# Designing a minibinder against a ProQ/FinO family protein

Our target is a ProQ/FinO family protein from Ancylobacter, possibly a single domain of it: MNAVETPVEKWRQRKTRAEATRELLVQRFPRCFMPKGQPKLPLQKGIRQAIRAVAPEISARRLHEALSDYVHGRTYLRAMTAGAARIDLDGWPDGIVSEDEAREARVRLRRADRNAARKGADHGHRDAA

We begin with this 88-residue minibinder: MKNFRVEFTLDGESWSVDTAVLLFAADEADDGNPFLSFFIDESSSNYYEAYKRVKKALKEAKSAEELEKVLQEVLGNAPGFSVKVSEA

The site is mostly helical and rich in arginine. The binder's first helix lies against the target's Pro7, Val8 and Trp11, its strands reach Arg48, Ala60 and Arg61, and its second helix meets His64 through Val71. Its third helix faces the target's Glu104, Arg108 and Arg111.

Every structure and every verdict on binding here comes from computation, not experiment. We compare each candidate with the baseline, the best design so far.

## 1. Glu13→Val

On the binder's second strand, Glu13 rests against the target's Ala60 and Arg61 and hydrogen-bonds to their backbone. With valine there, predicted affinity is far lower, and we keep the starting design. No reliable bound arrangement emerges, so we cannot read new contacts. Valine's side chain cannot accept hydrogen bonds, which probably costs the binder an anchor.

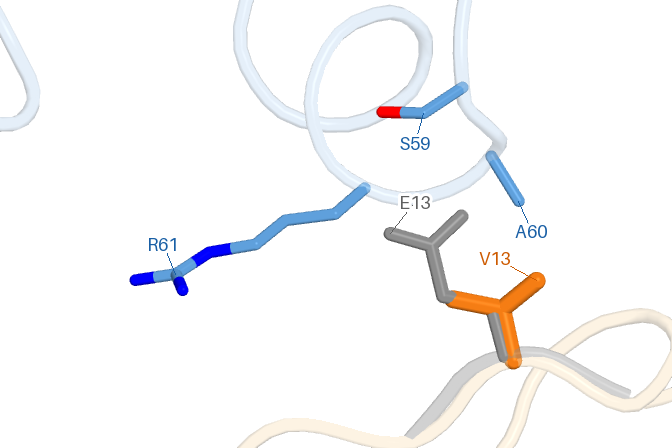
Glu13→Val beside Ser59, Ala60 and Arg61, with the old side chain gray, the new one orange and the target's residues blue. These views use one predicted model apiece and draw its polar contacts as dashes; the description keeps to bonds found in a majority of the models.

## 2. Phe38→Met

Phe38, in the binder's second helix, nestles among the target's Arg48, Leu67, Ser68 and Val71, and its backbone hydrogen-bonds to Ser68. Methionine leaves predicted affinity about the same, and the baseline stands. It touches only Leu67 and Ser68, but a flexible hydrophobic chain may cover enough of this patch.

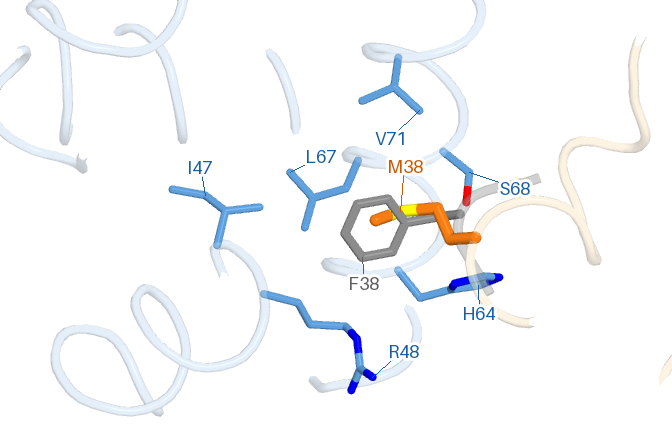
Phe38→Met among the target's Arg48, Leu67, Ser68 and Val71.

## 3. Phe24→Trp

In the first helix, the binder's Phe24 leans on the target's Pro7, Val8 and Trp11. The tryptophan candidate is expected to bind about as well, so we leave it behind. The larger ring meets the same partners, apparently adding nothing useful.

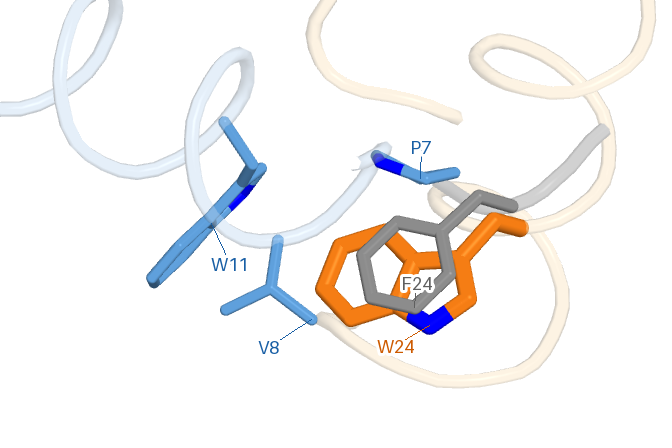
Phe24→Trp with the target's Pro7, Val8 and Trp11.

## 4. Ala20→Met

One turn earlier, the binder's Ala20 just grazes the target's Pro7. Predicted affinity is essentially unchanged with methionine, and we retain alanine. The longer chain also only brushes Pro7, suggesting that it finds little to hold.

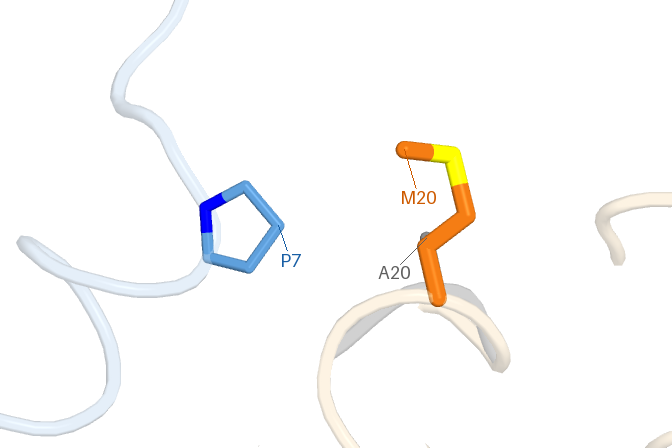
Ala20→Met near the target's Pro7.

## 5. Ala29→Ser/Tyr48→Thr

The binder's Ala29, in a loop, makes a backbone hydrogen bond to the target's Asn115. Its Tyr48, in the third helix, lies against and hydrogen-bonds to the target's Arg111, while its backbone bonds to Glu104. This candidate is expected to be a stronger binder, and both edits enter the baseline.

Thr48 keeps the backbone bond and adds another hydrogen bond to Glu104, a natural partner for a hydroxyl. Ser29 makes only glancing contacts, but the binder's neighboring Asp30 and Asp31 gain a backbone bond to the target's Ala112 and a salt bridge to Arg108, respectively. This comparison cannot divide the credit.

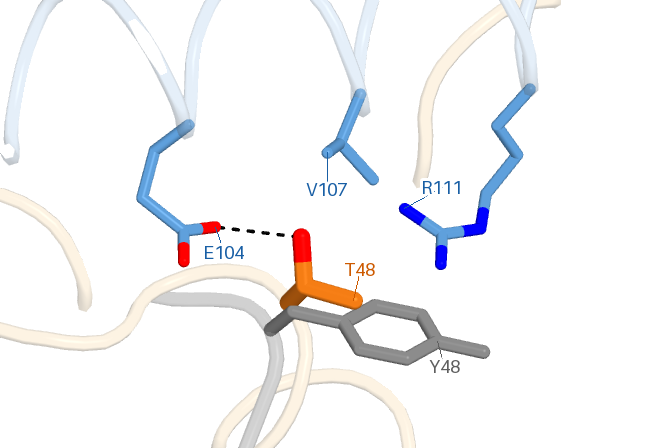
Tyr48→Thr with the target's Glu104, Val107 and Arg111.

## 6. Asp31→Phe/Asn33→Ala

In that same binder loop, Asp31 touches the target's His72 and Leu77 and forms a salt bridge with Arg108, while Asn33 skims His72. Predicted affinity hardly moves, and neither edit stays. Phe31 finds no lasting partner, and Ala33 remains peripheral. The contacts don't explain why losing the salt bridge costs so little.

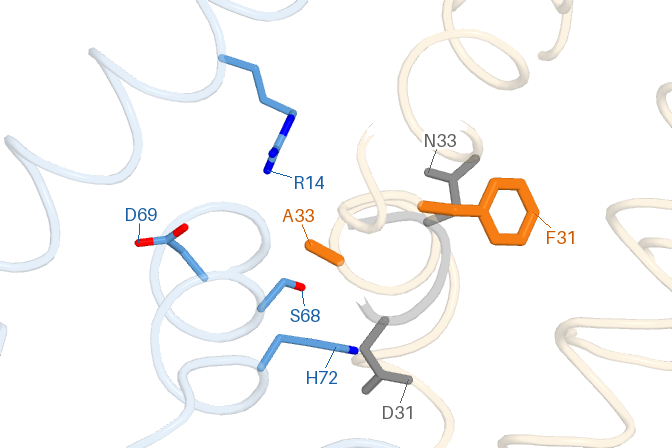
Asp31→Phe/Asn33→Ala near the target's Arg14, Ser68 and His72, with the old binder laid onto the new pose.

## 7. Leu10→Phe

On the first strand, the binder's Leu10 fits against the target's Arg48 and Ala60. With phenylalanine, we expect a much weaker binder, so leucine remains. The ring reaches Arg48 but misses Ala60, and the binder's Glu13 loses its bond to the target's Arg61 backbone. A broad, rigid ring probably fits this space poorly.

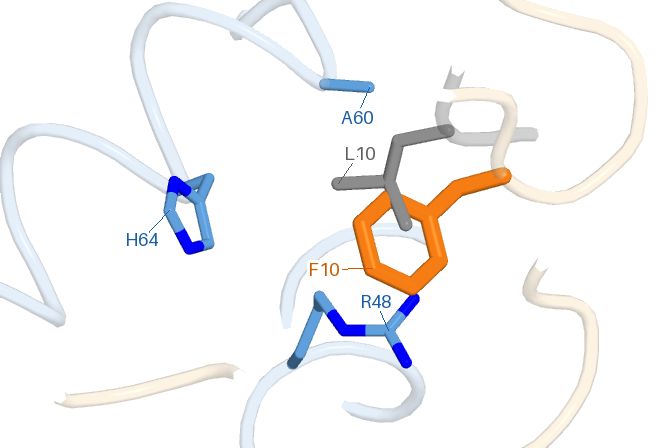
Leu10→Phe beside the target's Arg48, Ala60 and His64.

## 8. Val21→Phe/Phe35→Tyr/Asp41→Ile

The binder's Val21, in the first helix, touches the target's Pro7 and Lys10. Its loop residue Phe35 lies against the target's Trp11 and Arg14, with a backbone bond to His64. Asp41, in the binder's second helix, started out paired with the target's Arg108. Together, the edits give higher predicted affinity, and all three carry forward.

Phe21 now meets the target's Lys10 and Trp11. Tyr35 gains a hydrogen bond to Glu65, as its added hydroxyl allows, and Ile41 makes a hydrophobic contact with Val71. Any of these could contribute.

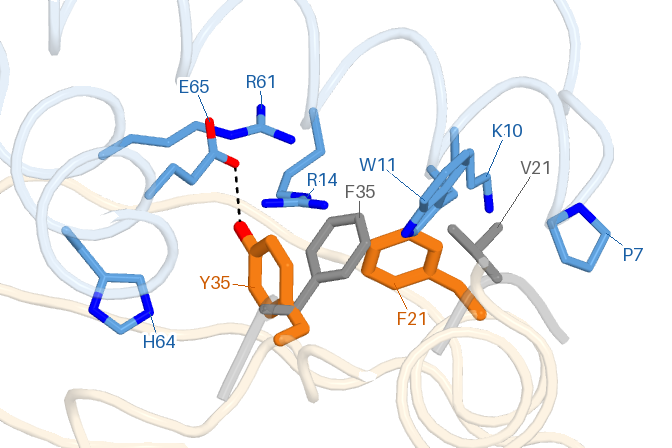
Phe35→Tyr and Val21→Phe with the target's Pro7, Lys10, Trp11, Arg14, His64 and Glu65.

## 9. Phe21→Val

Now we reverse one of those edits, removing the binder's ring from the target's Lys10 and Trp11. Predicted affinity is about level, and Phe21 stays in the baseline. Valine returns to Pro7 and Lys10. Either hydrophobic residue seems adequate, which points to Tyr35, Ile41 or both as the source of the previous gain.

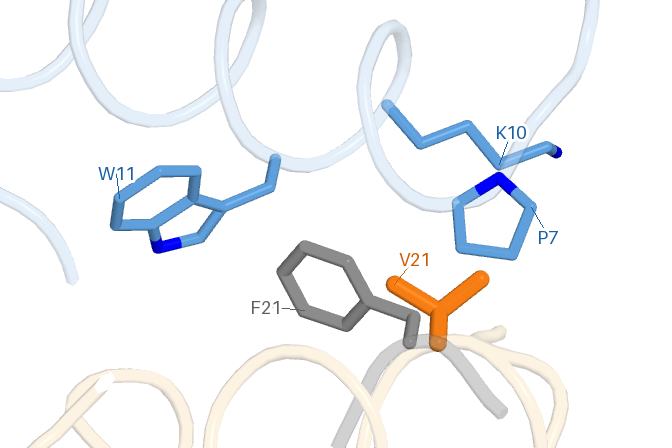
Phe21→Val beside the target's Pro7, Lys10 and Trp11.

## 10. Tyr47→Ser

The binder's Tyr47, in the third helix, rests against the target's Glu104 and Arg108, with a backbone bond to Glu104. The serine candidate is expected to bind comparably and is not adopted. Only the backbone bond survives, so the ring appears to contribute little.

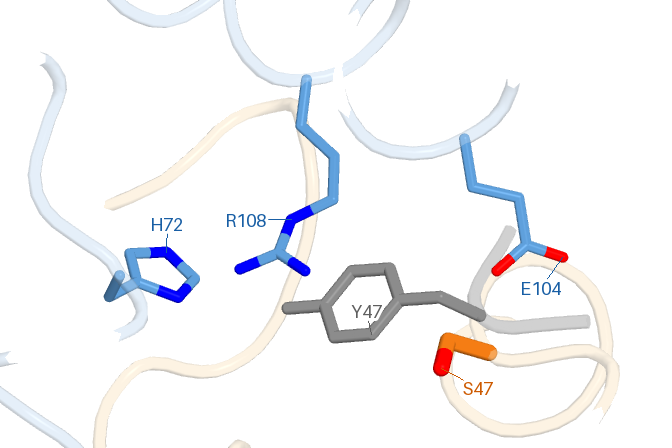
Tyr47→Ser near the target's His72, Glu104 and Arg108.

## 11. Tyr35→Lys/Tyr47→Glu

Here the binder's Tyr35, which touches the target's Arg14 and hydrogen-bonds to Glu65, changes along with Tyr47, the neighbor of Glu104 and Arg108. Predicted affinity is lower, and both tyrosines remain.

Lys35 loses the Glu65 bond and brings positive charge close to Arg14. Glu47 forms a salt bridge with Arg108 but sits near the negative Glu104. Repulsion at either place could be responsible.

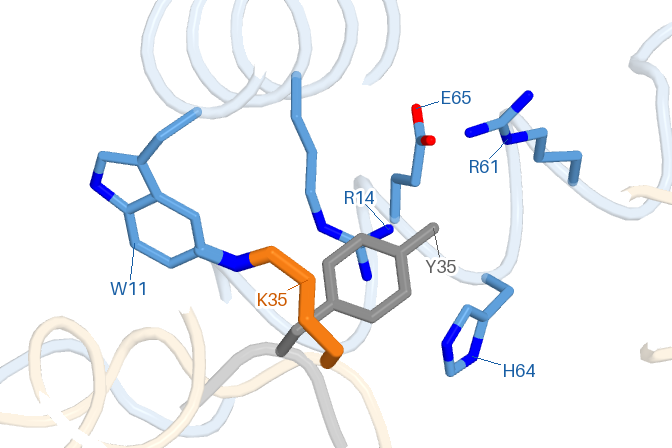
Tyr35→Lys with the target's Trp11, Arg14, His64 and Glu65.

## 12. Pro79→Leu

In a late loop, the binder's Pro79 touches the target's Gln49 and hydrogen-bonds through its backbone to Arg48. Leucine makes no appreciable difference to predicted affinity, so the baseline holds. Both interactions persist, as we might expect when the hydrogen bond needs no particular side chain.

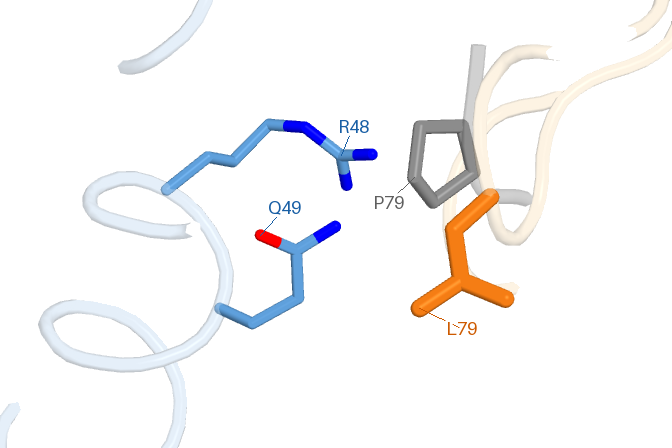
Pro79→Leu beside the target's Arg48 and Gln49.

## 13. Trp15→Tyr/Phe39→Leu

The binder's Trp15, on the second strand, spans the target's Arg61 and His64, and Phe39, in its second helix, also meets His64. This pair of edits is expected to make a weaker binder, and we drop it.

Tyr15 reaches only Arg61, though Leu39 still touches His64. The binder also loses its hydrogen bonds from Glu13 to Arg61 and from Tyr35 to Glu65. Smaller side chains may support this region less well, but we cannot single out either edit.

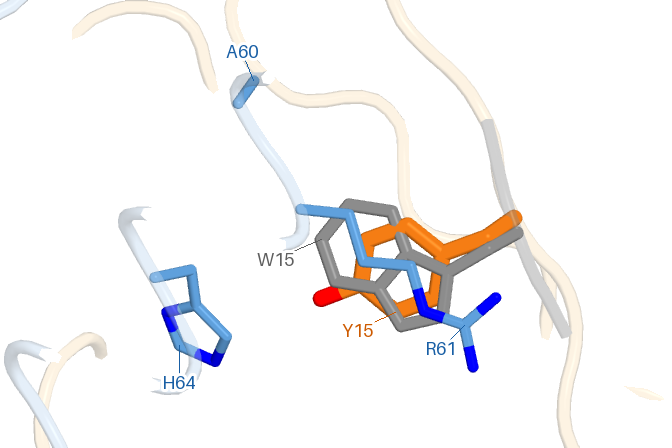
Trp15→Tyr with the target's Ala60, Arg61 and His64.

## 14. Asn33→Asp/Tyr35→Gly/Phe38→Tyr

The binder's Asn33 touches the target's His72, Tyr35 engages Arg14, His64 and Glu65, and Phe38 covers the patch around Leu67. With all three changed, predicted affinity is much as before, and we keep the baseline.

Asp33 hydrogen-bonds to the target's Ser68, Gly35 makes only a backbone bond to Arg14, and Tyr38 preserves the ring's contacts. Tyr35 is therefore replaceable in this combination, perhaps because the other edits compensate.

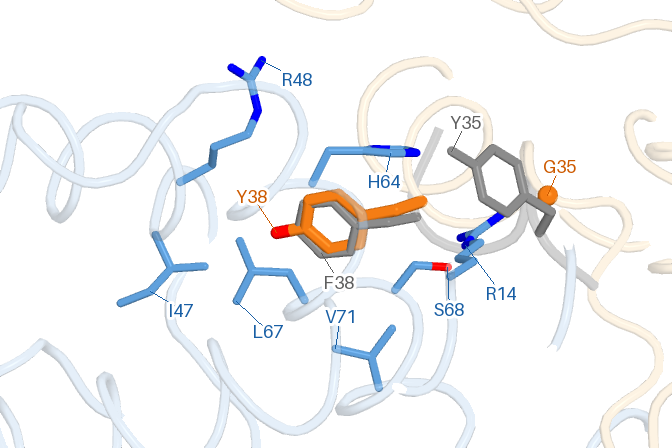
Phe38→Tyr and Tyr35→Gly near the target's Arg14, Arg48, His64, Leu67, Ser68 and Val71.

## 15. Phe24→Ala

We return to the binder's Phe24, still lying against the target's Pro7, Val8 and Trp11. Predicted affinity is far higher with alanine, and this becomes our baseline.

Ala24 keeps Pro7 and Val8 but releases Trp11. The binder's Glu28 now rests against that tryptophan and forms a salt bridge with the target's Arg12, while Ala20 settles onto Pro7. Phenylalanine and tryptophan may both have propped the helices apart. Notice that shrinking one side chain can improve its neighbors' contacts.

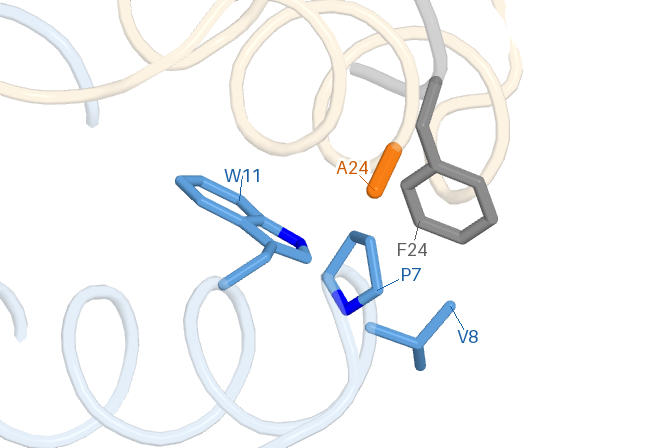
Phe24→Ala with the target's Pro7, Val8 and Trp11.

## 16. Glu28→Lys

Next comes a charge reversal at the binder's Glu28, the first-helix partner of the target's Trp11 and Arg12. We expect a weaker binder, and glutamate stays. Lysine still lies along Trp11, but the salt bridge is gone. Negative charge probably suits a position beside Arg12 better.

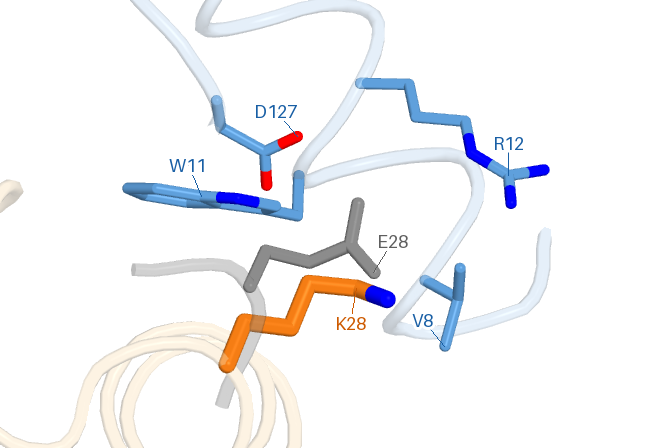
Glu28→Lys near the target's Val8, Trp11 and Arg12.

## 17. Tyr47→Lys/Ala78→Ile

The binder's Tyr47 lies against the target's Glu104 and Arg108, whereas its loop residue Ala78 has no regular partner. Predicted affinity comes out lower, and neither edit is kept.

Lys47 gains a salt bridge with Glu104, and Ile78 brushes the target's Arg48. Elsewhere, the binder's Ser29 and Asp30 lose links to the target's Lys119 and Arg74, respectively. Those losses may outweigh the new bridge, though we cannot say which edit causes them.

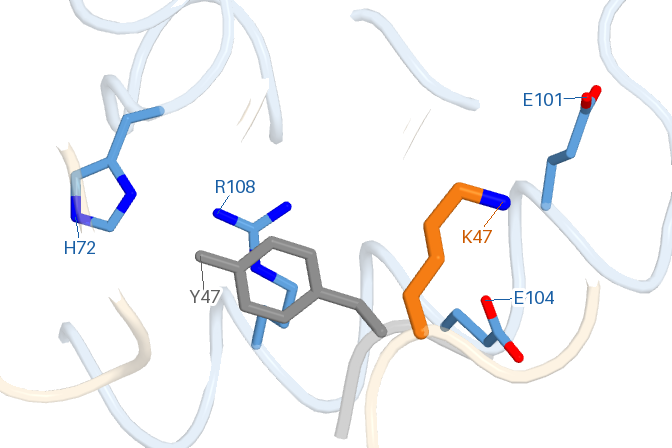
Tyr47→Lys among the target's His72, Glu101, Glu104 and Arg108.

## 18. Ala24→Glu

The binder's Ala24 sits against the target's Pro7 and Val8. With glutamate, the design is expected to be a far weaker binder, so we keep alanine.

Glu24 reaches Trp11 as well, and the binder's Glu28 trades its salt bridge with the target's Arg12 for one with Lys15. The likely trouble is renewed bulk, together with a charge pressed against a nonpolar surface.

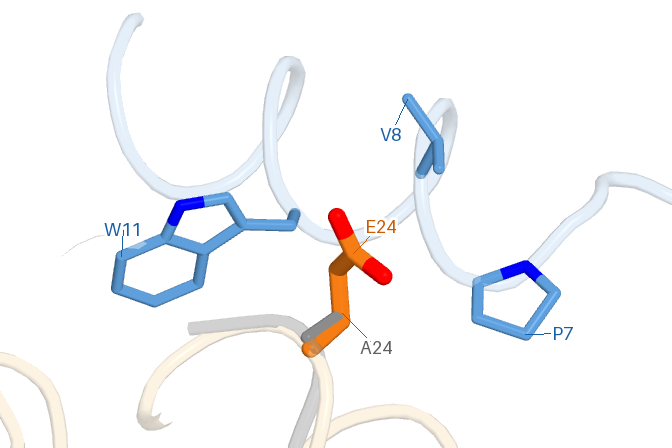
Ala24→Glu with the target's Pro7, Val8 and Trp11.

## 19. Thr48→Tyr

The binder's Thr48 hydrogen-bonds to the target's Glu104 and Arg111 and also rests against Arg111. Restoring the original tyrosine gives lower predicted affinity, and threonine remains.

Tyr48 holds Arg111 but loses Glu104. Because this edit comes alone, it supports a contribution from Thr48, probably through a compact side chain that lets both partners stay within reach.

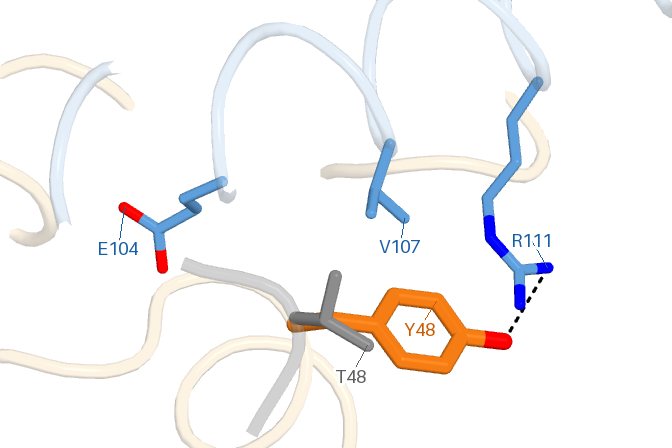
Thr48→Tyr with the target's Glu104, Val107 and Arg111.

## What this target wants from a binder

The best design is candidate 15, which carries Val21→Phe/Phe24→Ala/Ala29→Ser/Phe35→Tyr/Asp41→Ile/Tyr48→Thr. Its modelled interface is confident, and its predicted affinity is far higher than at the start.

Here is its sequence: MKNFRVEFTLDGESWSVDTAFLLAAADESDDGNPYLSFFIIESSSNYTEAYKRVKKALKEAKSAEELEKVLQEVLGNAPGFSVKVSEA

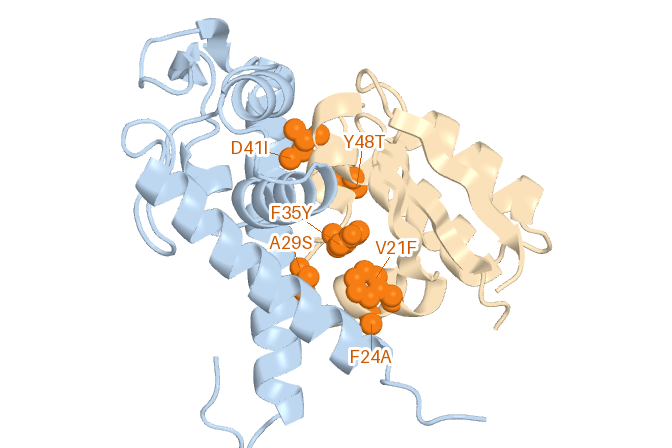
The whole final complex, with the target pale blue, the binder pale orange and side chains that differ from the start as orange spheres.

The predictions favor close fit over bulk. Against the target's Pro7 and Val8, they prefer a small, nonpolar residue at binder position 24, with Glu28 alongside to meet Trp11 and Arg12. On the binder's strands, they favor Leu10 against the target's Arg48 and Ala60, and Glu13 accepting hydrogen bonds from the backbone of Ala60 and Arg61. At binder position 48, they prefer threonine, linking the target's Glu104 and Arg111.

In the middle of the site, the modelled interface uses the binder's Trp15 and Phe39 at the target's His64, Tyr35 at Glu65, and Ile41 at Val71, although their separate contributions remain unresolved. Binder position 38 accepts methionine as well as an aromatic ring, and positions 20, 21 and 79 tolerate the hydrophobic alternatives tried.

The predictions argue against phenylalanine at binder position 10, valine at 13, bulky or acidic side chains at 24, lysine at 28 and tyrosine at 48. They also suggest caution with charges at 35 and 47, where the target presents acidic and basic residues side by side.